# A nanobody interface with an XcyI family restriction endonuclease

The starting design is a 120-residue nanobody (VHH) that rests mainly through its CDR3 loop on the target, an XcyI family restriction endonuclease from Cyanophyceae. All structures here are predicted, and every verdict on binding is computed from them rather than measured.

Target sequence: MLANHTSILFSSEPDISLLSNQGTTVGVIEVKGGADPAGALERYGAAKKSFESAFRKNSEVRTILVASCITSEVHTRIQNDSTISAYFNLTEILSENSRQYDSFIQEVFSLLQA

Starting design: DVQLVESGGGLVQPGGSLRLSCAASGDAGSINNAGWYRQAPGKQRELVATIDAEGNTDYADSVKGRFTISRDNAKNTVYLQMNSLRPEDTAVYYCNASFLITPDAFLGYWGQGTLVTVSS

The two are predicted to dock like this:
């Protein structure tokens, strides 16, 4: 429970849920740490299933994909997928003071302040 | 604090025309990919038209030849010109646009929607 009574929930699906002070899921984060390019499409597909489930519960939910390895094909697919609200590279958001880290943190805090 | 502000909706007779605008505000940077979607009462939101950063367009079959998506990068705005409107085009129209953080990462946003009503 955060100071403003918002919550961060860790589970197996979705990996991370961001909850409002009223218990509404306002964000979901799927983290895909697989490094092999051959699995990138399957990892995207798994995340998409999770995001679609979250949308059925809250049509305004922010769906955030964080992955360590995607192919150019998968990157093109996610940029054209309106069910994905944001994409970040995992290595970049673990780096201190990267631009992606700053943007990811702001996205999460903005959702928890709503 | 990126906002997509849609405008141009309204009531129009069949056969009429409307032009929708979707302008990015705040310190968003340039729109990367964008699209127009619509949702009629009781139906799922459906794709209407897309335009990518290079200006390539695509359209739903139901609107080809009648609707044109375009962009003005200087104004950071995307348009949907809707001609030969029909009652079945009645819906709330939504803009969706993405913004690159880096060449790799992006954020996407939806506008609040603008109502288009086509009736006699």
């Amino acid at each position: 429970m955060l100071a403003n009574h918002t919550s961060i929930l860790f589970s197996s699906e979705p990996d991370i849920s961001l909850l409002s002070n009223q218990g509404t899921t306002v964000g979901v984060i799927e983290v895909k740490g697989g490094a092999d390019p051959a699995g990138a499409l399957e990892r995207y597909g798994a995340a998409k299933k999770s995001f679609e489930s979250a949308f059925r519960k809250n049509s305004e939910v922010r769906t955030i994909l964080v992955a360590s390895c995607i192919t150019s094909e998968v990157h093109t697919r996610i940029q054209n997928d309106s069910t994905i609200s944001a994409y970040f590279n995992l290595t970049e958001i673990l780096s201190e003071n990267s631009r992606q880290y700053d943007s990811f943190i702001q996205e999460v805090f903005s959702l928890l302040q709503a | 604090d990126v906002q997509l502000v849609e405008s141009g909706g309204g009531l129009v007779q069949p056969g009429g025309s409307l032009r929708l605008s979707c302008a990015a505000s705040g310190d968003a940077g340039s729109i990367n990919n964008a699209g127009w979607y619509r949702q009629a009462p009781g139906k799922q939101r459906e794709l209407v038209a897309t335009i990518d950063a290079e200006g390539n367009t695509d359209y739903a079959d139901s609107v080809k030849g009648r609707f044109t998506i375009s962009r003005d990068n200087a104004k950071n705005t995307v348009y949907l010109q809707m001609n030969s409107l029909r009652p079945e085009d009645t819906a709330v129209y939504y803009c969706n646009a993405s913004f690159l953080i880096t060449p790799d990462a992006f954020l996407g946003y939806w506008g609040q929607g603008t109502l288009v009503t086509v009736s006699s």

Numbering runs sequentially along each chain and follows no antibody scheme. CDR3 lies against a target strand, with backbone hydrogen bonds joining binder F106 to target Y87 and binder G108 to target S85. The F106 ring sits in a largely hydrophobic patch, while binder I101, T102 and A105 reach the target helix that carries R99, Q100 and S103. Binder Y37, N96 and W110 gather around S82 in a target loop, and N33 in CDR1 hydrogen-bonds to target N80.

Each trial modifies the best design so far, called the reference, and is judged against it.

## The CDR3 loop and the CDR1 contact

Trial 1 makes the changes I101F+Y109R. Binder I101 packs against target F88, R99 and S103 and forms a backbone hydrogen bond to that arginine, while binder Y109 rests on target R62. The prediction reads as a large loss for binding, and the starting design remains the reference. The variant cannot be placed reliably on the target, so its contacts are unknown. A phenyl ring may crowd the helix, or the new arginine may be repelled by target R62, but the trial does not separate these effects.

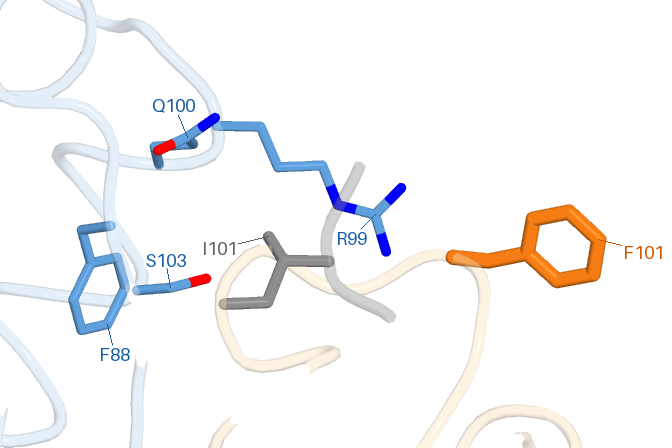
I101F overlaid on the reference pose near target F88, R99, Q100 and S103, with the old side chain in gray, the new one in orange and target residues in blue. Throughout, dashed lines are the polar contacts of just the one model drawn; the description keeps to bonds found in a majority of the models.

Trial 2 tests G108F, at a glycine whose backbone hydrogen-bonds to target R62 and S85. The change seems to diminish predicted affinity and is not kept. F108 preserves both bonds and adds packing against target S85, but elsewhere the bond between binder N33 and target N80 disappears. Fitting a rigid, nonpolar ring beside this polar loop may shift the binder at a cost that the added packing does not repay.

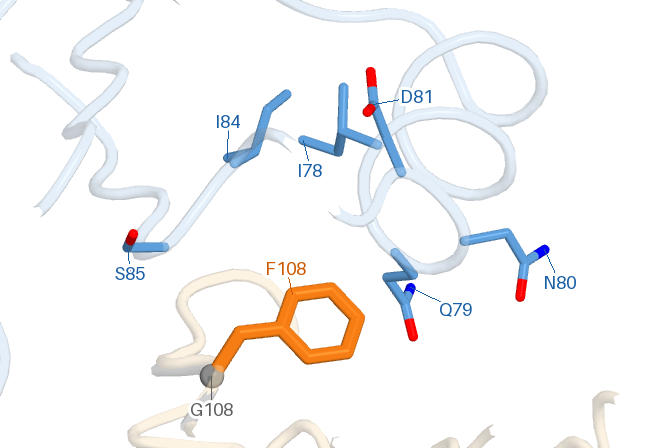
G108F beside target I78, Q79, N80, D81, I84 and S85.

Trial 3 alters two neighbors with F106L+L107G. Binder F106 contacts target I78, Q79, I84, A86 and Y87, whereas binder L107 only grazes target R62, S85, A86, F88 and E107. The pair is expected to make the nanobody a much looser binder than the reference, which stays in place. No dependable bound arrangement emerges. Leucine probably fills the hydrophobic patch less well, and glycine may make the paired strand too flexible, though neither can be blamed alone.

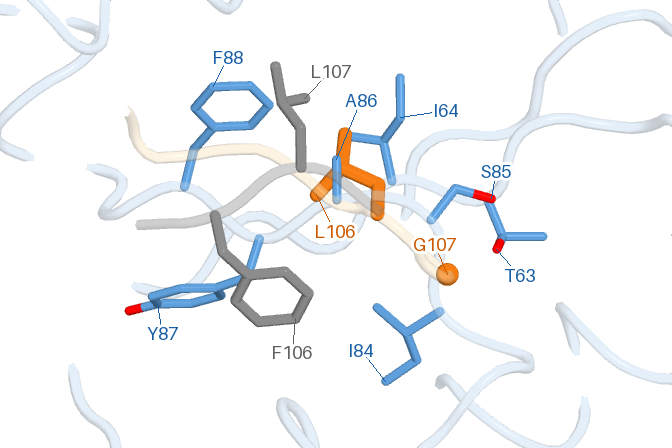
F106L+L107G overlaid on the reference pose, with target T63, I64 and I84 through F88.

Trial 4 applies N33D to the CDR1 asparagine that hydrogen-bonds to target N80. Introducing it is predicted to lower binding sharply, and it is dropped. The position of the variant on the target is uncertain. Aspartate is close to asparagine in shape but adds a negative charge and cannot donate a side-chain hydrogen bond, and either difference could be unfavorable near target N80 and D81.

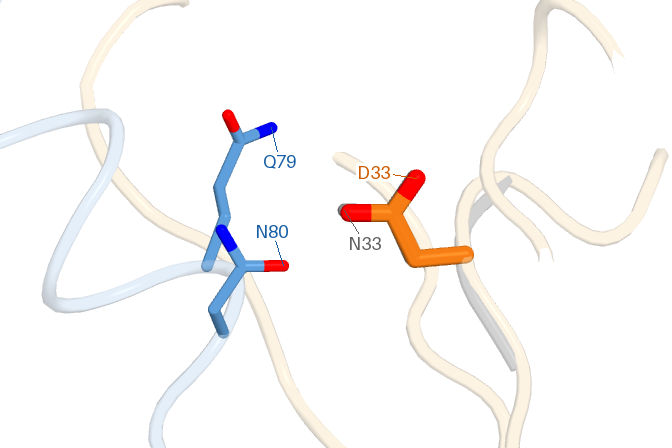
N33D overlaid on the reference pose, next to target Q79 and N80.

Trial 5 is D104H+Y109I. Binder D104 lies against target Y87 and hydrogen-bonds through its backbone to target H75, and binder Y109 leans on target R62. For this variant, the computed affinity declines steeply, so the reference is unchanged. The model offers no trustworthy contacts to inspect. Histidine may fit poorly where the small acidic residue sat, or isoleucine may be a poor substitute for a flat ring against arginine.

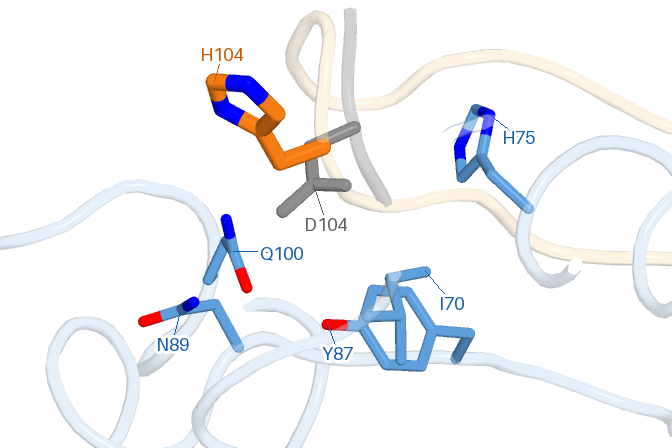
D104H among target I70, H75, Y87, N89 and Q100.

Trial 6 makes the single change F106T, removing the ring that sits among target I78, Q79, I84, A86 and Y87. The computed verdict is strongly destabilizing for binding, and F106 is retained. The variant has no well-defined placement. Threonine is small, polar and branched close to the backbone, so it probably cannot cover the patch. Together with trial 3, this suggests that the site needs a large hydrophobic side chain.

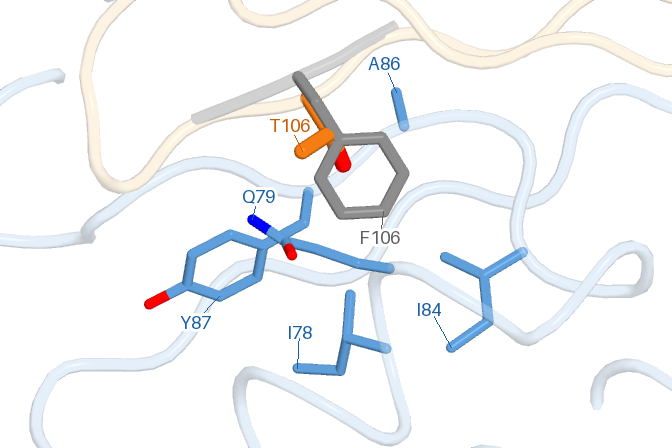
F106T with target I78, Q79, I84, A86 and Y87.

Trial 7 examines T102I+L107W. Binder T102 both hydrogen-bonds to and packs against target Q100, while binder L107 makes only glancing contacts. On the predicted evidence, this is a major loss for binding, and neither change is kept. The bound geometry is unresolved. Isoleucine lacks a polar group to offer target Q100, and tryptophan may be too large for position 107, so either could contribute.

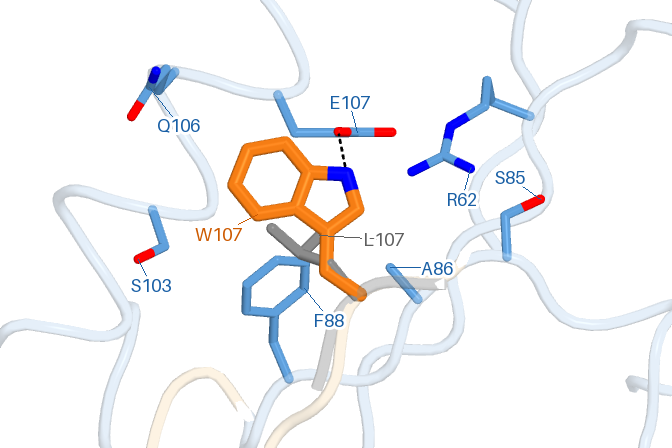
L107W near target R62, S85, A86, F88, S103, Q106 and E107.

Trial 8 replaces two asparagines with N33G+N96D. Binder N33 bonds to target N80, and binder N96 touches target S82. The pair seems to diminish modelled affinity greatly and is set aside. G33 makes no consistent contact with the target, and D96 only brushes target S82. Weakening two contacts along the same stretch of target could explain the result, as could a new negative charge near target D81, but the share of each change is unknown.

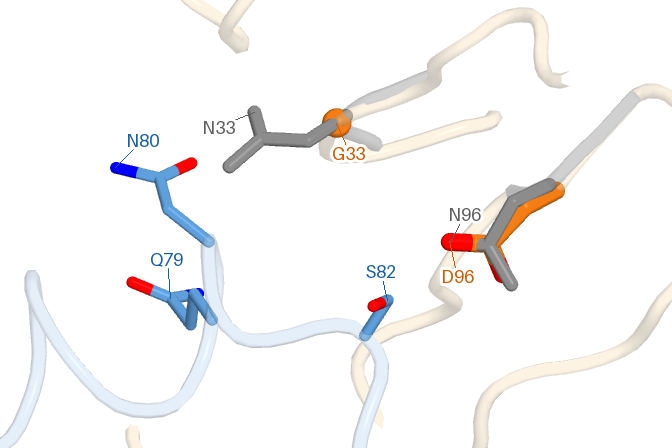
N33G+N96D with target Q79, N80 and S82.

## CDR3 positions on either side of F106

Trial 9 tests Y109W, enlarging the aromatic side chain that lies on target R62. The change likely leaves the modelled binder neither tighter nor looser than the reference, so Y109 stays. W109 packs against the same arginine and gains no other partner. Either ring appears able to supply a flat face for this contact.

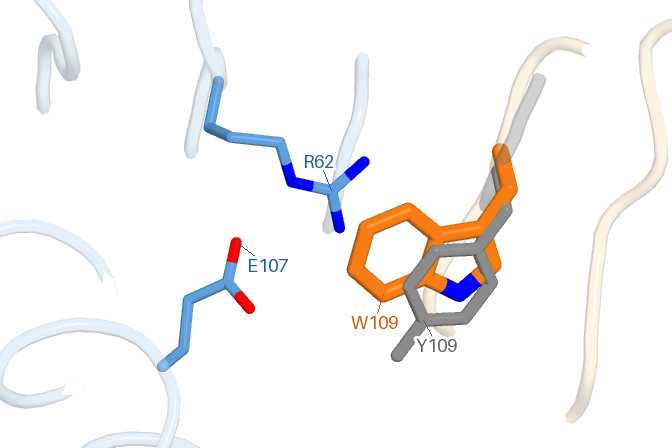
Y109W beside target R62 and E107.

Trial 10 makes the changes T102N+A105N. Binder T102 hydrogen-bonds to target Q100, and the methyl group of binder A105 fits against target F88 and Q100. Introducing the two asparagines is expected to lower binding substantially, and the starting design remains the reference. The variant finds no reliable position on the target. A larger, polar residue may not fit the space that alanine occupies, although an effect of T102N cannot be excluded.

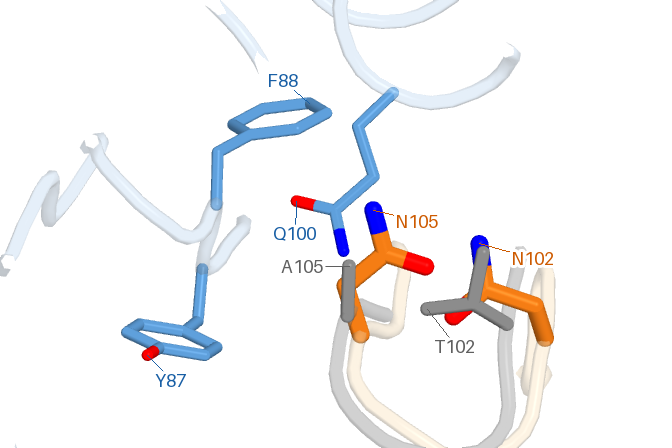
T102N+A105N with target Y87, F88 and Q100.

Trial 11 is I101V+T102D. Binder I101 contacts target F88, R99 and S103, and binder T102 engages target Q100. For this variant, the predicted affinity improves, and it becomes the reference. V101 keeps the backbone bond to target R99 and packs against target R99, Q100 and S103, no longer reaching F88. D102 hydrogen-bonds to and rests on target Q100, as threonine did. A carboxylate may accept a stronger hydrogen bond and suit the positive charge of nearby target R99, but this trial alone cannot assign the gain to either change.

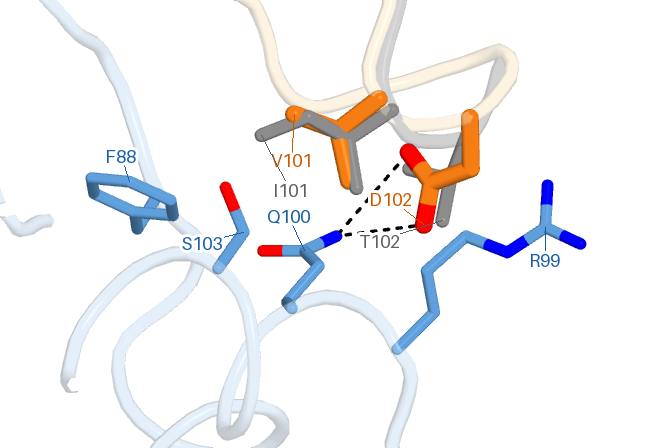
I101V+T102D with target F88, R99, Q100 and S103.

Trial 12 applies V101I, restoring isoleucine while keeping D102. The valine it replaces lies against target R99, Q100 and S103. The computed verdict is neutral for binding, and the reference keeps V101. I101 regains the contact with target F88, gives up that with target Q100 and retains its backbone bond. Because the two aliphatic residues perform alike, T102D is the probable source of the gain in trial 11.

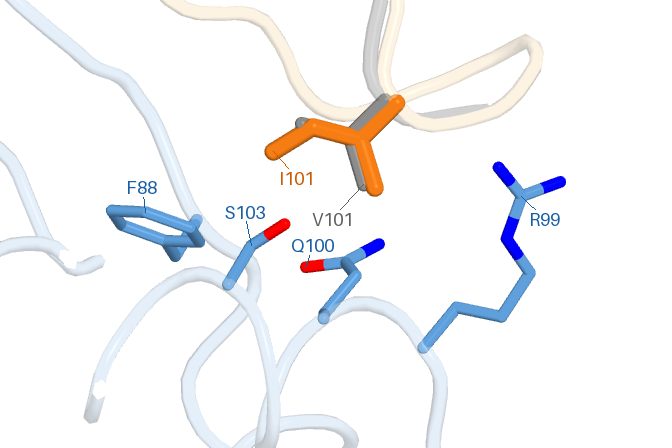
V101I with target F88, R99, Q100 and S103.

Trial 13 tests L107W by itself. In the reference, binder L107 lightly touches target R62, S85, A86, F88, S103 and E107. The prediction amounts to a large loss for binding, and leucine stays. W107 does pack against target S103 and E107, so the contacts alone do not explain the result. The bulky indole may strain the neighboring strand pairing or shield target E107 from water. The same change could account for the outcome of trial 7, leaving the effect of T102I open.

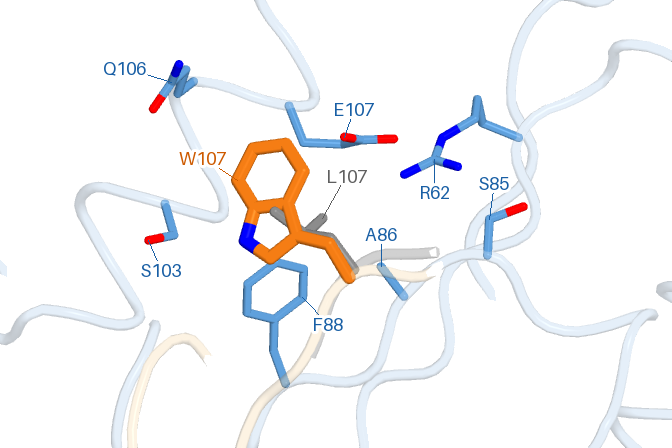
L107W among target R62, S85, A86, F88, S103, Q106 and E107.

Trial 14 makes the change G108R, at the glycine that bonds through its backbone to target R62 and S85. It seems to enhance predicted affinity and joins I101V+T102D in the reference. R108 keeps both bonds, packs against target S82 and S85, and adds hydrogen bonds to the backbone of target I78, Q79, D81 and I84. These residues lie where a helix gives way to a loop, a setting that often leaves carbonyl oxygens available. A flexible side chain tipped with hydrogen-bond donors probably suits them in a way that the phenylalanine of trial 2 cannot.

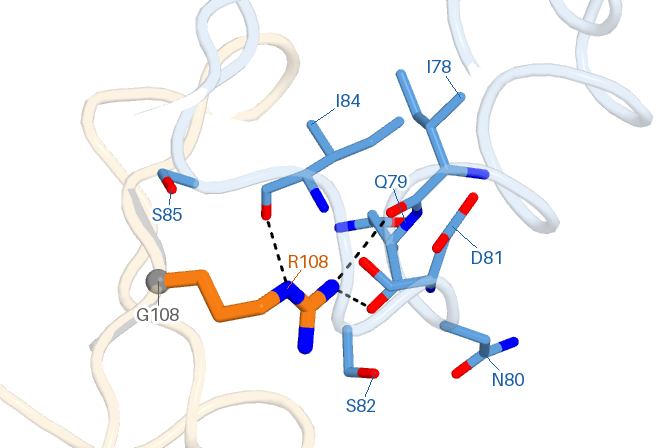
G108R with target I78, Q79, N80, D81, S82, I84 and S85.

## CDR1, CDR2 and the helix-facing side of CDR3

Trial 15 examines N32D+N33H. In the current reference, binder N32 just grazes target Q79, and binder N33 now makes only light contact with target Q79 and N80. The pair is expected to give a binder neither tighter nor looser than the reference and is not adopted. D32 remains at the margin of target Q79, while H33 packs against it. This added contact may be too peripheral to matter.

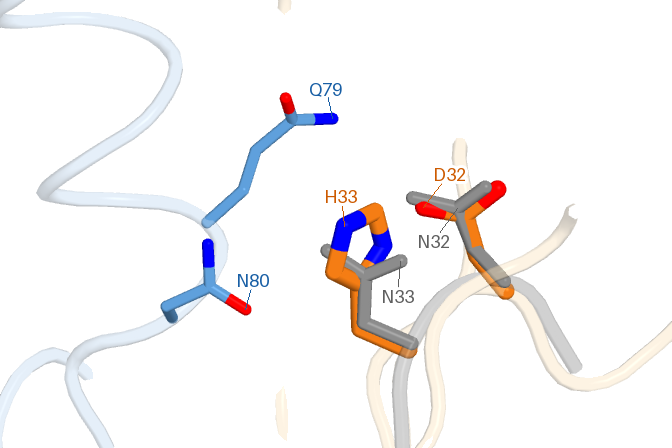
N32D+N33H next to target Q79 and N80.

Trial 16 isolates N33H, again replacing the asparagine that skims target Q79 and N80. Introducing it is predicted to leave binding intact, and the reference keeps N33. H33 rests on target Q79 and hydrogen-bonds to target N80, yet these contacts bring no clear benefit. Histidine and asparagine can both donate a side-chain hydrogen bond, which may be why they are tolerated here. The aspartate and glycine variants lack that ability, although both were tried on the starting design.

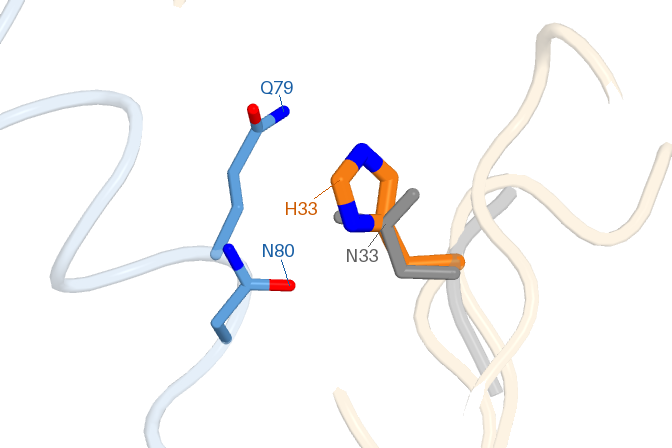
N33H next to target Q79 and N80.

Trial 17 applies A53S to a CDR2 residue that has no persistent contact with the target. For this variant, the computed affinity holds steady, and the change is not carried forward. S53 also stays clear of the target, so its hydroxyl presumably has no partner across the interface.

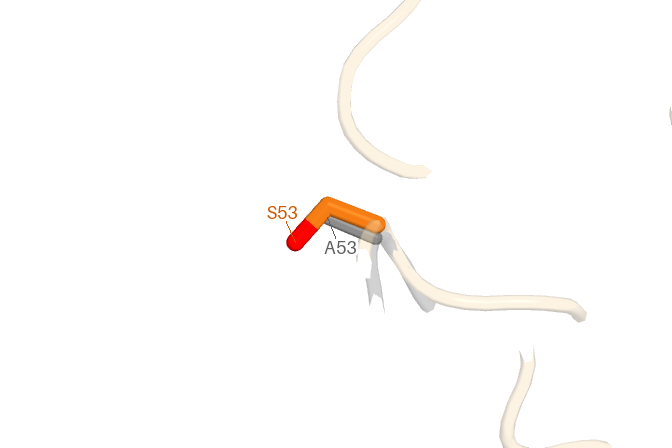
A53S, with no target residue near enough to be drawn.

Trial 18 tests A28G, at a CDR1 position that likewise makes no stable contact. The predicted verdict is neutral for binding, and the reference stands. G28 gains no contact either, and any added flexibility appears to matter little to an interface built on CDR3.

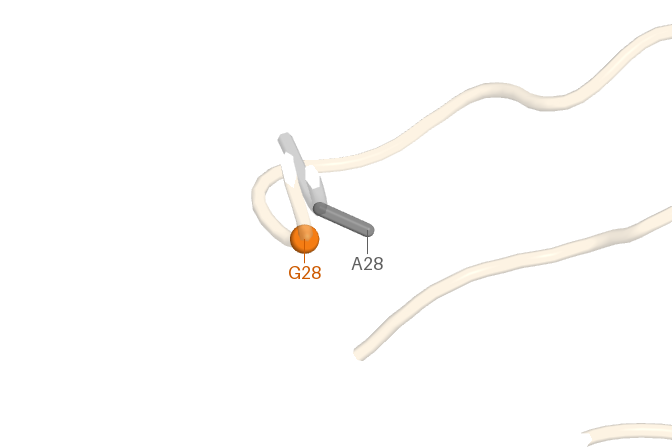
A28G, with no target residue within drawing range.

Trial 19 makes the change V101N, where the valine packs against target R99, Q100 and S103. The modelled result is a large loss for binding, so V101 is retained. The variant cannot be positioned with confidence. Asparagine is near valine in size but polar, which suggests that this site depends on nonpolar packing against the helix. That reading fits the equivalence of valine and isoleucine, while phenylalanine, tried only alongside Y109R, may be too large.

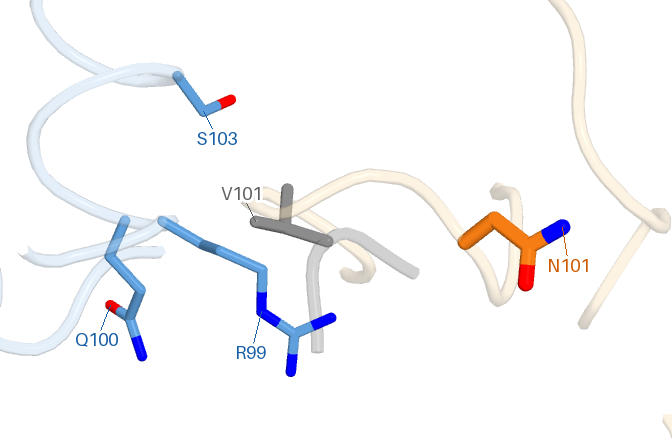
V101N overlaid on the reference pose, with target R99, Q100 and S103.

## The resulting interface

The best design overall is the variant from trial 14, which carries I101V+T102D+G108R. It is predicted to bind far better than the starting design, and its interface is modelled with confidence.

Final design: DVQLVESGGGLVQPGGSLRLSCAASGDAGSINNAGWYRQAPGKQRELVATIDAEGNTDYADSVKGRFTISRDNAKNTVYLQMNSLRPEDTAVYYCNASFLVDPDAFLRYWGQGTLVTVSS

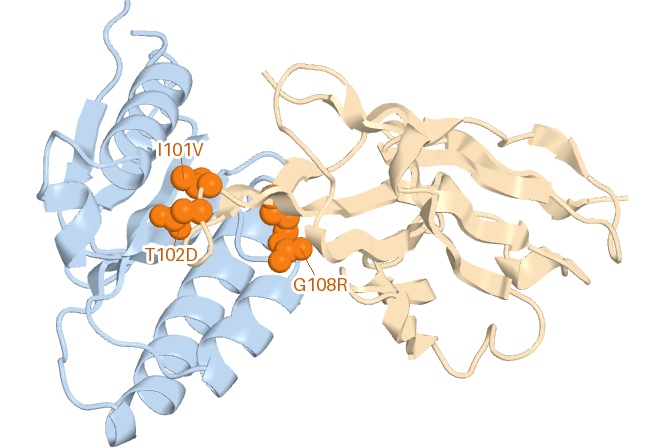
The whole final complex, with the target in pale blue, the binder in pale orange and the side chains changed by I101V+T102D+G108R as orange spheres.

The predictions favor a binder whose CDR3 pairs its backbone with the target strand at S85 and Y87 and anchors that pairing with two side chains. Binder position 106 calls for a large hydrophobic ring, here phenylalanine, against target I78, Q79, I84 and Y87. Position 108 does best with arginine, which donates hydrogen bonds to the target backbone between I78 and I84. Toward the target helix bearing Q100, the preferred residues are valine or isoleucine at binder position 101 and aspartate at 102.

Around this core, the predictions support tyrosine or tryptophan at binder position 109 against target R62, leucine at 107, and asparagine or histidine at 33. Binder N96, D104 and A105 are reasonable to keep, although each is changed only as part of a pair. Framework Y37 and W110 contact target S82 in both the starting and final designs and remain untested, while the small changes at binder positions 28, 32 and 53 make little difference.

The changes that the predictions disfavor are a small polar residue at binder position 106, asparagine at 101, tryptophan at 107, phenylalanine at 108 and aspartate at 33. Extra packing alone does not raise predicted affinity for this target, and the gains appear to come from well-matched polar groups added around an intact hydrophobic anchor.